User: The target is shikimate kinase from Alphaproteobacteria: MKQEAHAFNLVNPSQLSFRAPKTIVLVGLMGAGKTSIGRRLAKRLEIDFFDSDHEVEVAAGCPIKEIFNVYGEEAFRVGEFRVINRLLDQQTHVLATGGGSFMEEKTRNIIKQKAISVWLKADIDTLVARVSRRTDRPLLEDAGAHHDVLSQLINERYPVYEAADVIVDTFDEPTNTTVDRVIVSLAEYIRDRFPKDYVLKSI

The starting antibody Fv, numbered sequentially along each chain, is: VH: QVQLVQSGAEVKKPGASVKVSCKASGYIFTSYYFEWVRQAPRQGLEWMGEIYPYDGTTRLNQKFKDRVTMTRDTSTSTVYMELSSLRSEDTAVYYCAREWDPRIIEYWGQGTLVTVSS VL: DIVMTQTPLSLSVTPGQPASISCRSSQSLFAGGGDIFLYWYLHKPGQPPQLLIYEADLQASGVPDRFSGSGSGTDFTLKISRVEAEDVGVYYCMQWLEYPPTFGGGTKVEIK

Backbone model:
């Protein structure tokens, strides 16, 4: 742990990589950067990237909003669990998950069993800024309303996200800076938990 | 799989209007924003505006806001862009396009040449 | 509006050689949350524009690894490690930090 922190200080973090022993699952609220960070993480690790929300929509043949409206949340969570369970049986990849998936105990249990979970923990201001930019069509967006919704979700969900294997703070910074921090934290976790599979690389 | 098919080329006189159609297939029509982009001869690409087919909400480039109207027909999965008070400098290829993810435009129609001449 | 300035206006490249295209914005393209709203498109003759790079450095689906994007703030670069005949066309950078999204003036790439 401390030894590897020294090694990382001697290597440019933007060139650091490792071989992932298990699928890496990103959890956290909307606006935490799961997809943007996940795609870059997967590219850095030279493994595939999947987004569970996208995969649920493919399987259902319709958007998640319509699944909720027509079939309800319970049906969505059942489908979501099935999709995540199937994805976790595939070759090692980076998996971005919807903000509510880790709240489901069955889903959390299979992630704990089959993957390494990473919580991308952002403060309220970072979440508001990213949600406002990503979903903001000016006619429909109210930064104050986003703040209230996100504050409520933080209070409800952050205690559950604490169950993630690795916790990485995110900030208002370039996405690749956060990816570097994720790489370092994962490398430390993998060295400690999977020493036979741990291979530190410089790319 | 995702296809955007635009209406054919048009020749118009100055002062007229043109309405270009873009028929979408291969996905849920109402779920994604459509973008309209044009390219005049020897010029670059220029964004004209966007429409959200679910509710018809639009955002227009201020350069065109008094002359452009964007509409949709959900029953035919078609979006429309109408440009009025045409000028010779409106001669261009007009593209409809669809976002893949917010602010990421990936799917494009084949383009519609509009020629404005006397 | 954010002005996007591309250089060079044109490139003539021997097949197999690298190419580099610069794009500069009139203001920083970083947004709240650390995102970069910078995109690269290729417009080949007789075809609609094709997305190559999104968010400054991510390759769009099906785009060969020889295309890479980099940069931050106001200065961005598209690199083609080995230019092939099929890469001929006009390359555009685009910003979508704010409305309206705006394109650079284009860089024409030709094979010599």
């Amino acid at each position: 742990m401390k030894q590897e922190a020294h090694a990382f200080n001697l290597v440019n973090p933007s060139q650091l990589s490792f071989r992932a022993p298990k699928t890496i699952v990103l959890v956290g609220l909307m606006g935490a950067g799961k997809t943007s960070i996940g795609r870059r993480l997967a590219k850095r690790l030279e493994i595939d990237f999947f987004d569970s929300d996208h995969e649920v929509e493919v399987a259902a043949g319709c958007p998640i909003k319509e699944i909720f409206n027509v079939y309800g949340e319970e049906a969505f969570r059942v489908g979501e669990f099935r999709v995540i369970n199937r994805l976790l049986d595939q070759q090692t990849h980076v998996l971005a998950t919807g903000g509510g998936s880790f709240m489901e105990e069955k889903t959390r249990n299979i992630i704990k069993q089959k993957a390494i979970s990473v919580w991308l923990k952002a403060d309220i201001d970072t979440l508001v800024a990213r949600v406002s930019r990503r979903t903001d069509r000016p006619l429909l967006e109210d930064a104050g309303a986003h703040h209230d919704v996100l504050s409520q979700l933080i209070n409800e969900r952050y205690p559950v996200y604490e169950a993630a294997d690795v916790i990485v703070d995110t900030f208002d910074e370039p996405t690749n800076t956060t990816v570097d921090r994720v790489i370092v934290s994962l490398a430390e976790y993998i060295r400690d938990r999977f020493p036979k599979d741990y291979v530190l690389k410089s790319i | 799989q995702v296809q955007l098919v635009q209406s054919g080329a048009e020749v118009k006189k100055p002062g007229a209007s043109v309405k270009v159609s873009c028929k979408a297939s291969g996905y849920i029509f109402t779920s994604y924003y459509f973008e309209w982009v044009r390219q005049a001869p020897r010029q670059g690409l220029e964004w004209m505006g966007e429409i959200y087919p679910y509710d018809g909400t639009t955002r227009l480039n201020q350069k065109f806001k008094d002359r452009v109207t964007m509409t949709r027909d959900t029953s035919t999965s078609t979006v429309y862009m109408e440009l009025s008070s045409l000028r010779s400098e409106d001669t261009a290829v007009y593209y409809c396009a669809r976002e893949w993810d917010p602010r990421i435009i990936e799917y494009w129609g084949q383009g519609t040449l509009v020629t404005v001449s006397s | 509006d954010i002005v996007m300035t591309q250089t060079p206006l044109s490139l003539s490249v021997t097949p197999g050689q690298p190419a580099s295209i610069s794009c500069r914005s009139s203001q920083s393209l970083f947004a709240g949350g650390g995102d970069i709203f910078l995109y690269w498109y290729l417009h080949k003759p007789g075809q609609p524009p094709q997305l190559l790079i999104y968010e400054a450095d991510l390759q769009a689906s099906g785009v060969p690894d020889r295309f890479s994007g980099s940069g931050s703030g106001t200065d961005f670069t598209l690199k083609i490690s080995r230019v092939e005949a099929e890469d001929v066309g006009v390359y555009y950078c685009m910003q979508w930090l704010e409305y309206p999204p705006t394109f650079g003036g284009g860089t024409k790439v030709e094979i010599k």

Reply: All structures and binding effects here are predictions, not measurements, and may be mistaken.

User: What happens with VH F29G and VL F30Y?

Reply: The pair is predicted to be advantageous and becomes the template. VL Phe30 rests against target Pro174, whereas Tyr30 lies against target Glu173 and hydrogen-bonds to its backbone and to Asp172. VH position 29 has no steady contact either way, though VH Arg103 gains a salt bridge to target Asp136. The added hydroxyl plausibly suits this acidic loop, but neither replacement is tested alone.

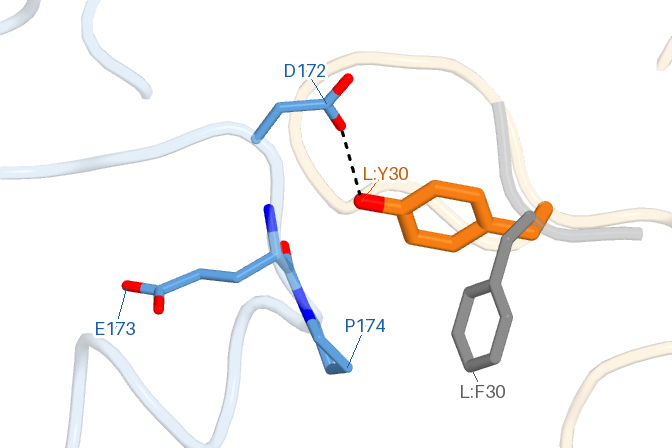
VL F30Y, with the old side chain gray, the new one orange, and target Asp172, Glu173 and Pro174 blue. In every panel, a dashed line is a polar contact in that particular model; a bond that most other predictions lack is treated as absent in the text.

User: What about VH D101S with VL G32M?

Reply: This variant is also predicted to be advantageous, so both replacements join the template. VL Gly32 only grazes the target, while Met32 packs against target Asp125, Ala129 and Asp172 and hydrogen-bonds through its backbone to Arg133. VH Ser101 gives up a salt bridge to target Arg39, a loss the added packing may outweigh.

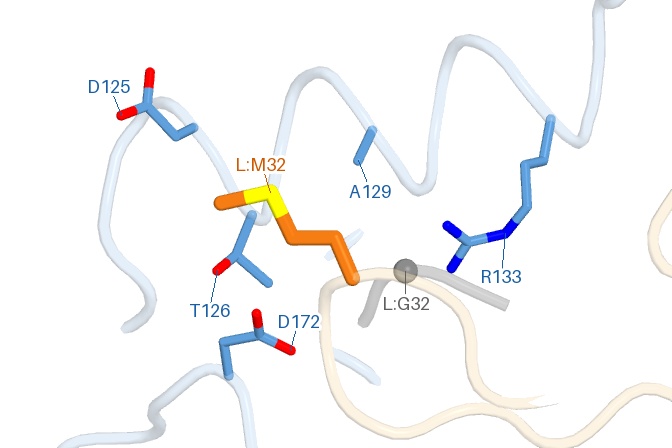
VL G32M beside target Asp125, Ala129, Arg133 and Asp172.

User: And VL A31K?

Reply: It is predicted to be severely damaging. Lysine touches target Arg133 as alanine does, but VL Met32 loses its hydrogen bond to that arginine, and VL Asp35 its salt bridge to target Arg130. A long, positive side chain probably unsettles the loop among these arginines.

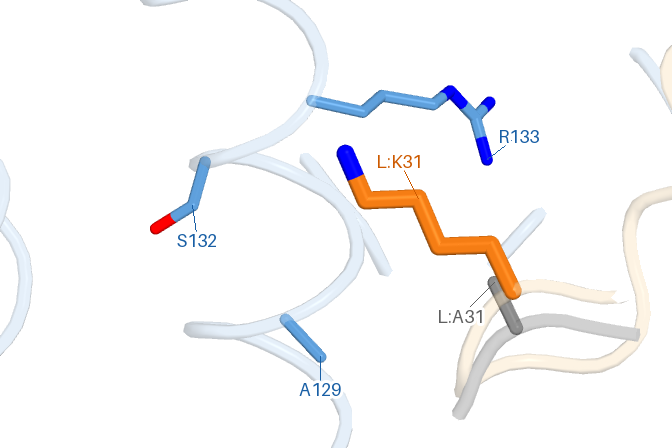
VL A31K near target Ala129, Ser132 and Arg133.

User: How do VH W100R and VL M32E fare?

Reply: Together they are predicted to be very damaging. VH Trp100 leans on target Arg39, while Arg100 finds no steady partner. VL Glu32 keeps the backbone bond to target Arg133 but packs only against Ala129 and brings negative charge near Asp172. Lost packing and repulsion could both contribute.

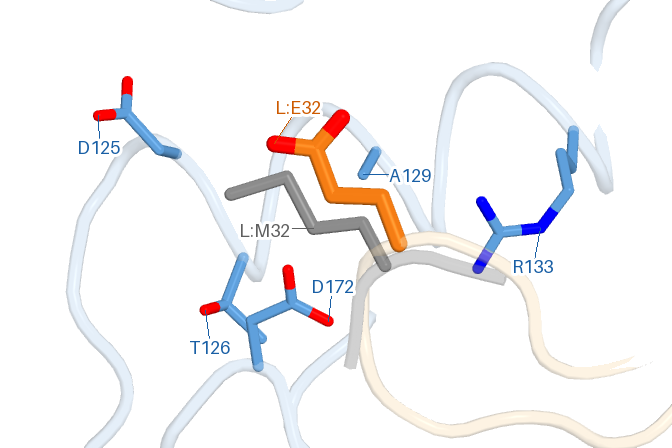
VL M32E with target Asp125, Ala129, Arg133 and Asp172.

User: What do VL Y54R and VL L58Y do?

Reply: Their effect is predicted to be damaging. VL Tyr54 packs against and hydrogen-bonds to target Arg39, whereas Arg54 puts a like charge beside it. VL Tyr58 keeps leucine's contacts with target Arg39 and Arg40, reaches Lys43 and bonds to the Arg39 backbone. Those gains apparently cannot offset the repulsion and lost contacts.

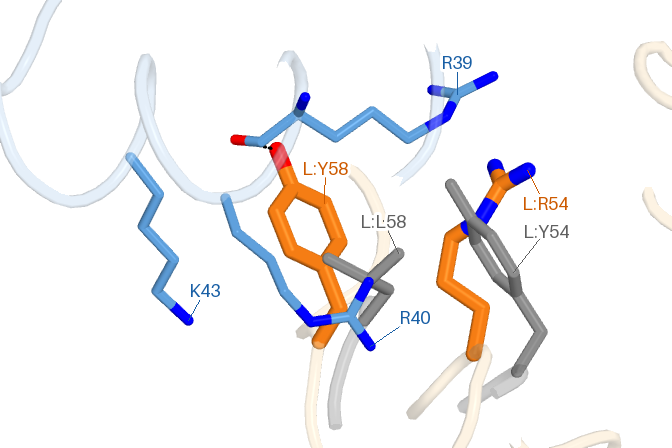
VL L58Y and Y54R beside target Arg39, Arg40 and Lys43.

User: Suppose the replacements are VH Y52N and VL E55D.

Reply: That combination is predicted to be damaging. VH Asn52 loses tyrosine's contact with target Arg137. VL Asp55 retains glutamate's backbone hydrogen bond to target Arg40 but not its salt bridge, suggesting that reach matters as well as charge.

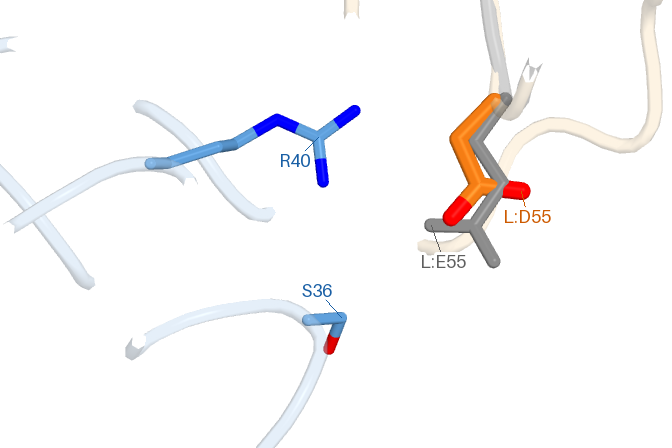
VL E55D near target Ser36 and Arg40.

User: What about VH T30S plus VL G33R?

Reply: These are predicted to be severely damaging, and the variant cannot be placed reliably on the target. In the template, VH Thr30 merely brushes target Glu66, while the VL Gly33 backbone bonds to target Arg130 and Asp172. Arginine may not fit so close an approach, though no dependable structure confirms this.

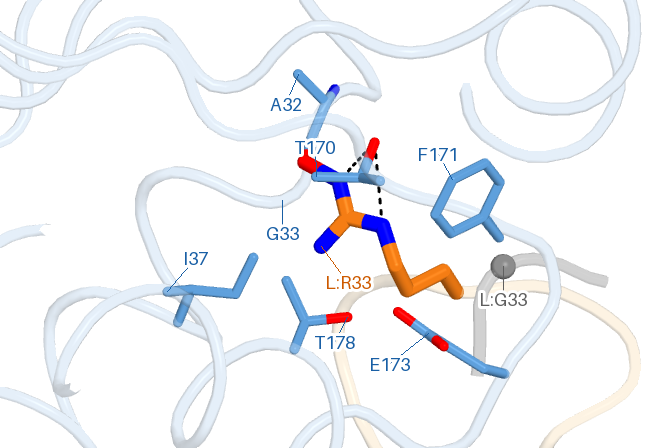
VL G33R with target Ile37, Thr170, Phe171, Glu173 and Thr178.

User: And VL M32G with VL Y99F?

Reply: The variant is predicted to be damaging. Returning to glycine removes methionine's packing and the backbone bond to target Arg133. VL Phe99 settles against target Asp136 and Arg137, where tyrosine makes only glancing contact with Asp136, but this seems insufficient compensation.

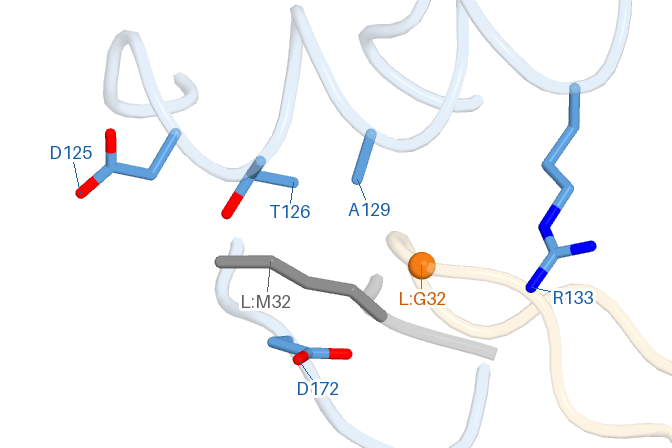
VL M32G beside target Asp125, Ala129, Arg133 and Asp172.

User: What if VL M32G comes with VL F37N instead?

Reply: This pairing is predicted to be highly damaging. Methionine's contacts disappear again, and VL Asn37 loses the packing of Phe37 against target Arg133. New VH contacts with target His54, Pro63 and Glu66 do not rescue it. The steeper decline suggests that the aromatic ring against that arginine matters.

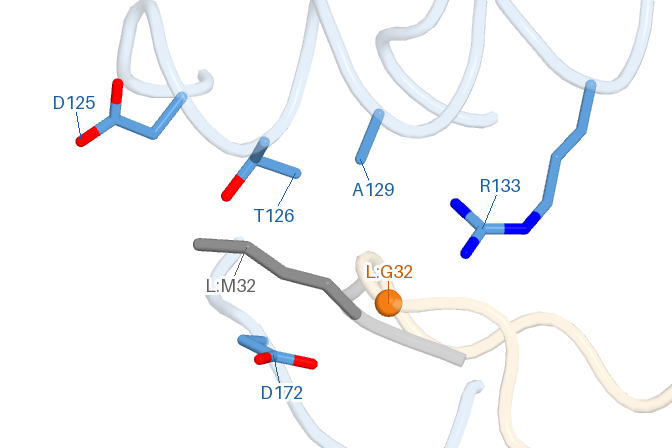
VL M32G amid target Asp125, Thr126, Ala129, Arg133 and Asp172.

User: How about VH S31R and VL D35Q?

Reply: They are predicted to be very damaging, leaving no trustworthy binding arrangement. VH Ser31 scarcely meets the target, but VL Asp35 forms salt bridges with target Arg130 and Arg133. Neutral glutamine cannot supply these, a likely explanation, although the VH replacement may contribute.

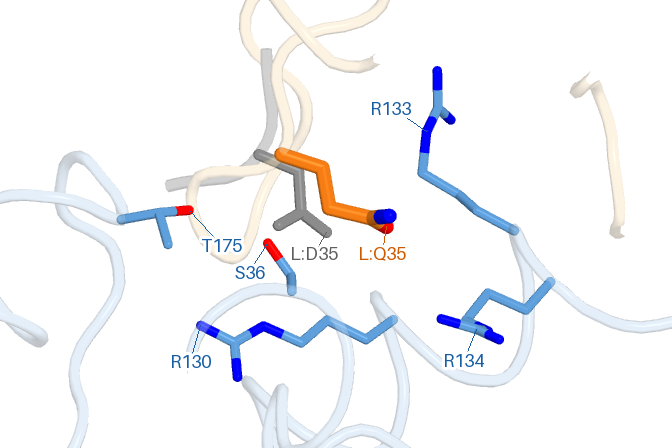
VL D35Q near target Ser36, Arg130, Arg133 and Arg134.

User: What comes of VL D35K with VL E55Y?

Reply: The result is predicted to be severely damaging, with the Fv's position uncertain. Both replacements remove acids that pair with target arginines: VL Asp35 with Arg130 and Arg133, and VL Glu55 with Arg40. Lysine probably adds repulsion too.

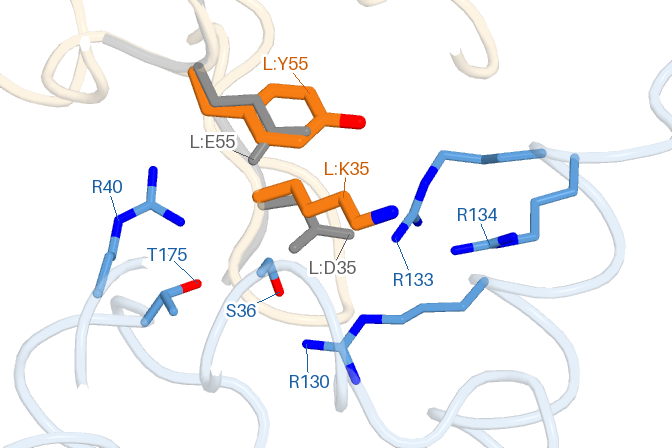
VL D35K and E55Y laid onto the template's pose, near target Arg40, Arg130 and Arg133.

User: And VH Y52D with VL M32S?

Reply: These replacements are predicted to be damaging. VH Asp52 trades tyrosine's packing against target Arg137 for a salt bridge to Lys65. VL Ser32 preserves the backbone bond to target Arg133 but loses methionine's packing. Polar contacts seem not to make up for the two larger side chains.

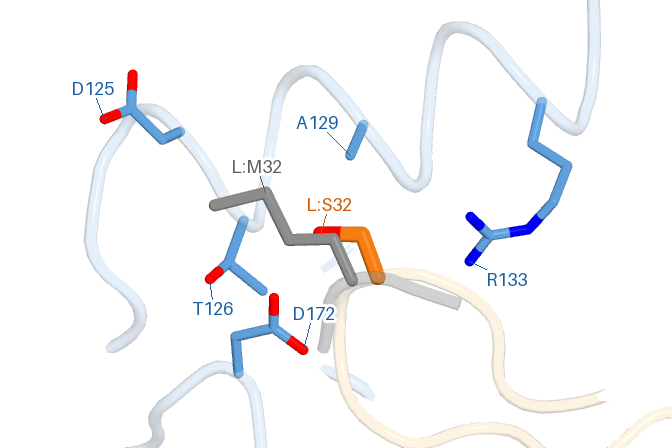
VL M32S with target Asp125, Ala129, Arg133 and Asp172.

User: What does VL A31E do?

Reply: Glutamate here is predicted to be damaging. It lies against target Arg130 instead of Arg133. The backbone bond of VL Met32 makes the same switch, and its contact with target Asp125 goes. Since both lysine and glutamate fare worse than alanine, small size may matter more than complementary charge.

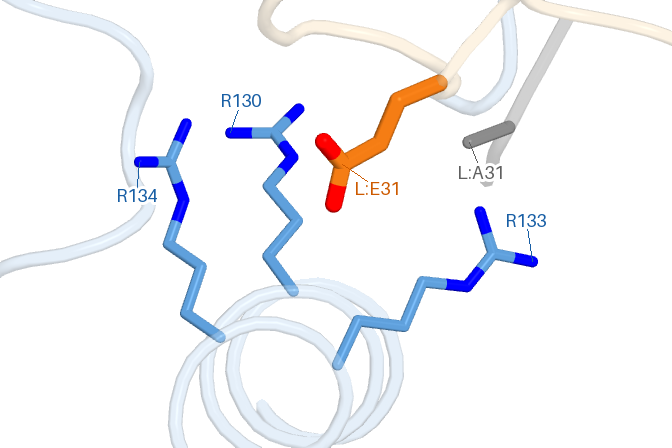
VL A31E near target Arg130, Arg133 and Arg134.

User: What about VL W96H?

Reply: It is predicted to be advantageous and enters the template. Neither side chain steadily touches the target, so direct contacts do not explain the gain. Elsewhere, VH Tyr33 leaves target Arg137 for Thr135, which may reflect an indirect adjustment of the loops.

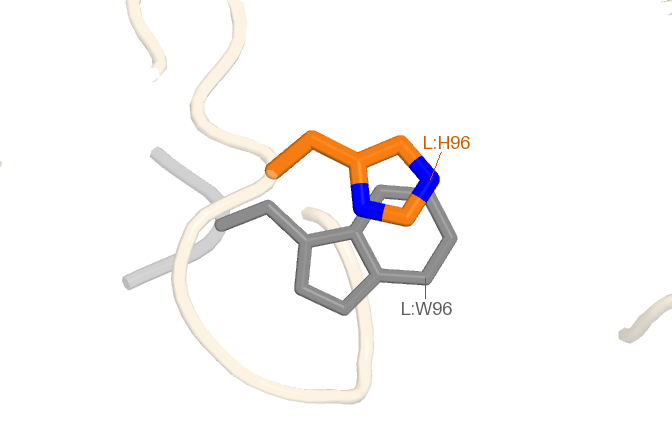
VL W96H, with no target residue close enough to be drawn.

User: How do VH T30Q and VL G33V fare?

Reply: The pair is predicted to be severely damaging, and no reliable complex emerges. VH Thr30 has no steady contact in the template, whereas the VL Gly33 backbone bonds to target Arg130 and Asp172. As with arginine, a side chain there may crowd the target or distort the loop.

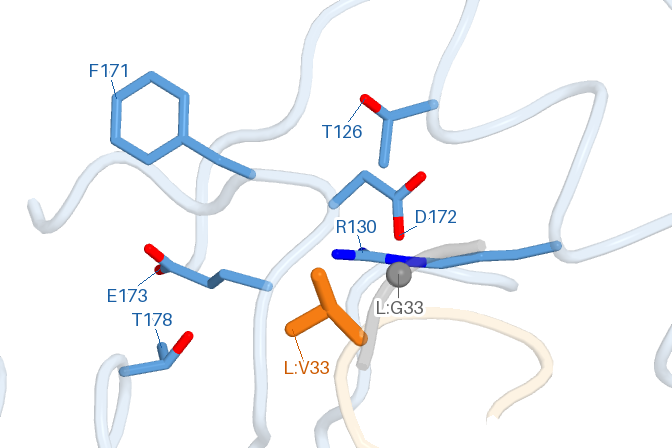
VL G33V beside target Arg130, Phe171, Asp172 and Glu173.

User: Which design is best overall?

Reply: The template carrying VH F29G and D101S with VL F30Y, G32M and W96H is predicted to bind far better than the start, with a confidently modelled interface. Its sequence is: VH: QVQLVQSGAEVKKPGASVKVSCKASGYIGTSYYFEWVRQAPRQGLEWMGEIYPYDGTTRLNQKFKDRVTMTRDTSTSTVYMELSSLRSEDTAVYYCAREWSPRIIEYWGQGTLVTVSS VL: DIVMTQTPLSLSVTPGQPASISCRSSQSLYAMGGDIFLYWYLHKPGQPPQLLIYEADLQASGVPDRFSGSGSGTDFTLKISRVEAEDVGVYYCMQHLEYPPTFGGGTKVEIK

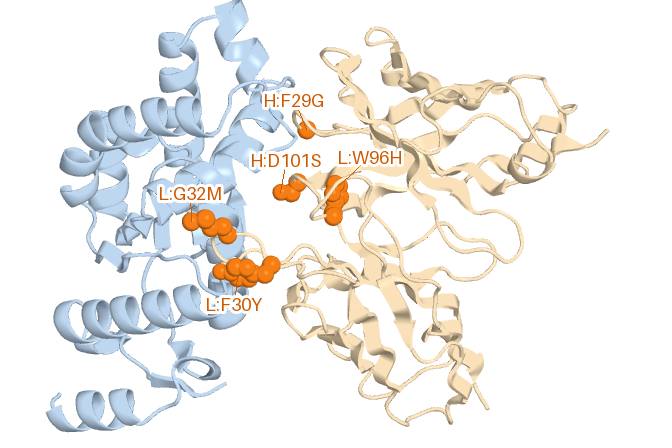
The whole final complex, with the target pale blue, the binder pale orange and side chains differing from the start as orange spheres.

User: What does this target want from a binder?

Reply: The predictions favor an interface carried mainly by VL, with acidic and aromatic side chains meeting the target's arginines. VL Asp35 pairs with target Arg130 and Arg133, and VL Phe37 covers the latter. VL Glu55 and Asp57 pair with target Arg40, while VL Tyr54 and Leu58 lie against target Arg39.

Along VL positions 30 to 33, they favor a hydrogen-bonding tyrosine, a small alanine, a long, uncharged methionine and a glycine whose backbone meets the target. Histidine is preferred to tryptophan at VL position 96. VH adds support through Tyr33 and Arg103 around target Thr135, and through Ser101, which hydrogen-bonds to target Arg39 in the final model.

They disfavor placing positive charge beside the arginines, removing or shortening the paired acids, enlarging VL Ala31 or Gly33, and giving up the packing of VL Met32 or Phe37. Only VL positions 31 and 96 are varied alone, so the other preferences are inferred from paired replacements and modelled contacts.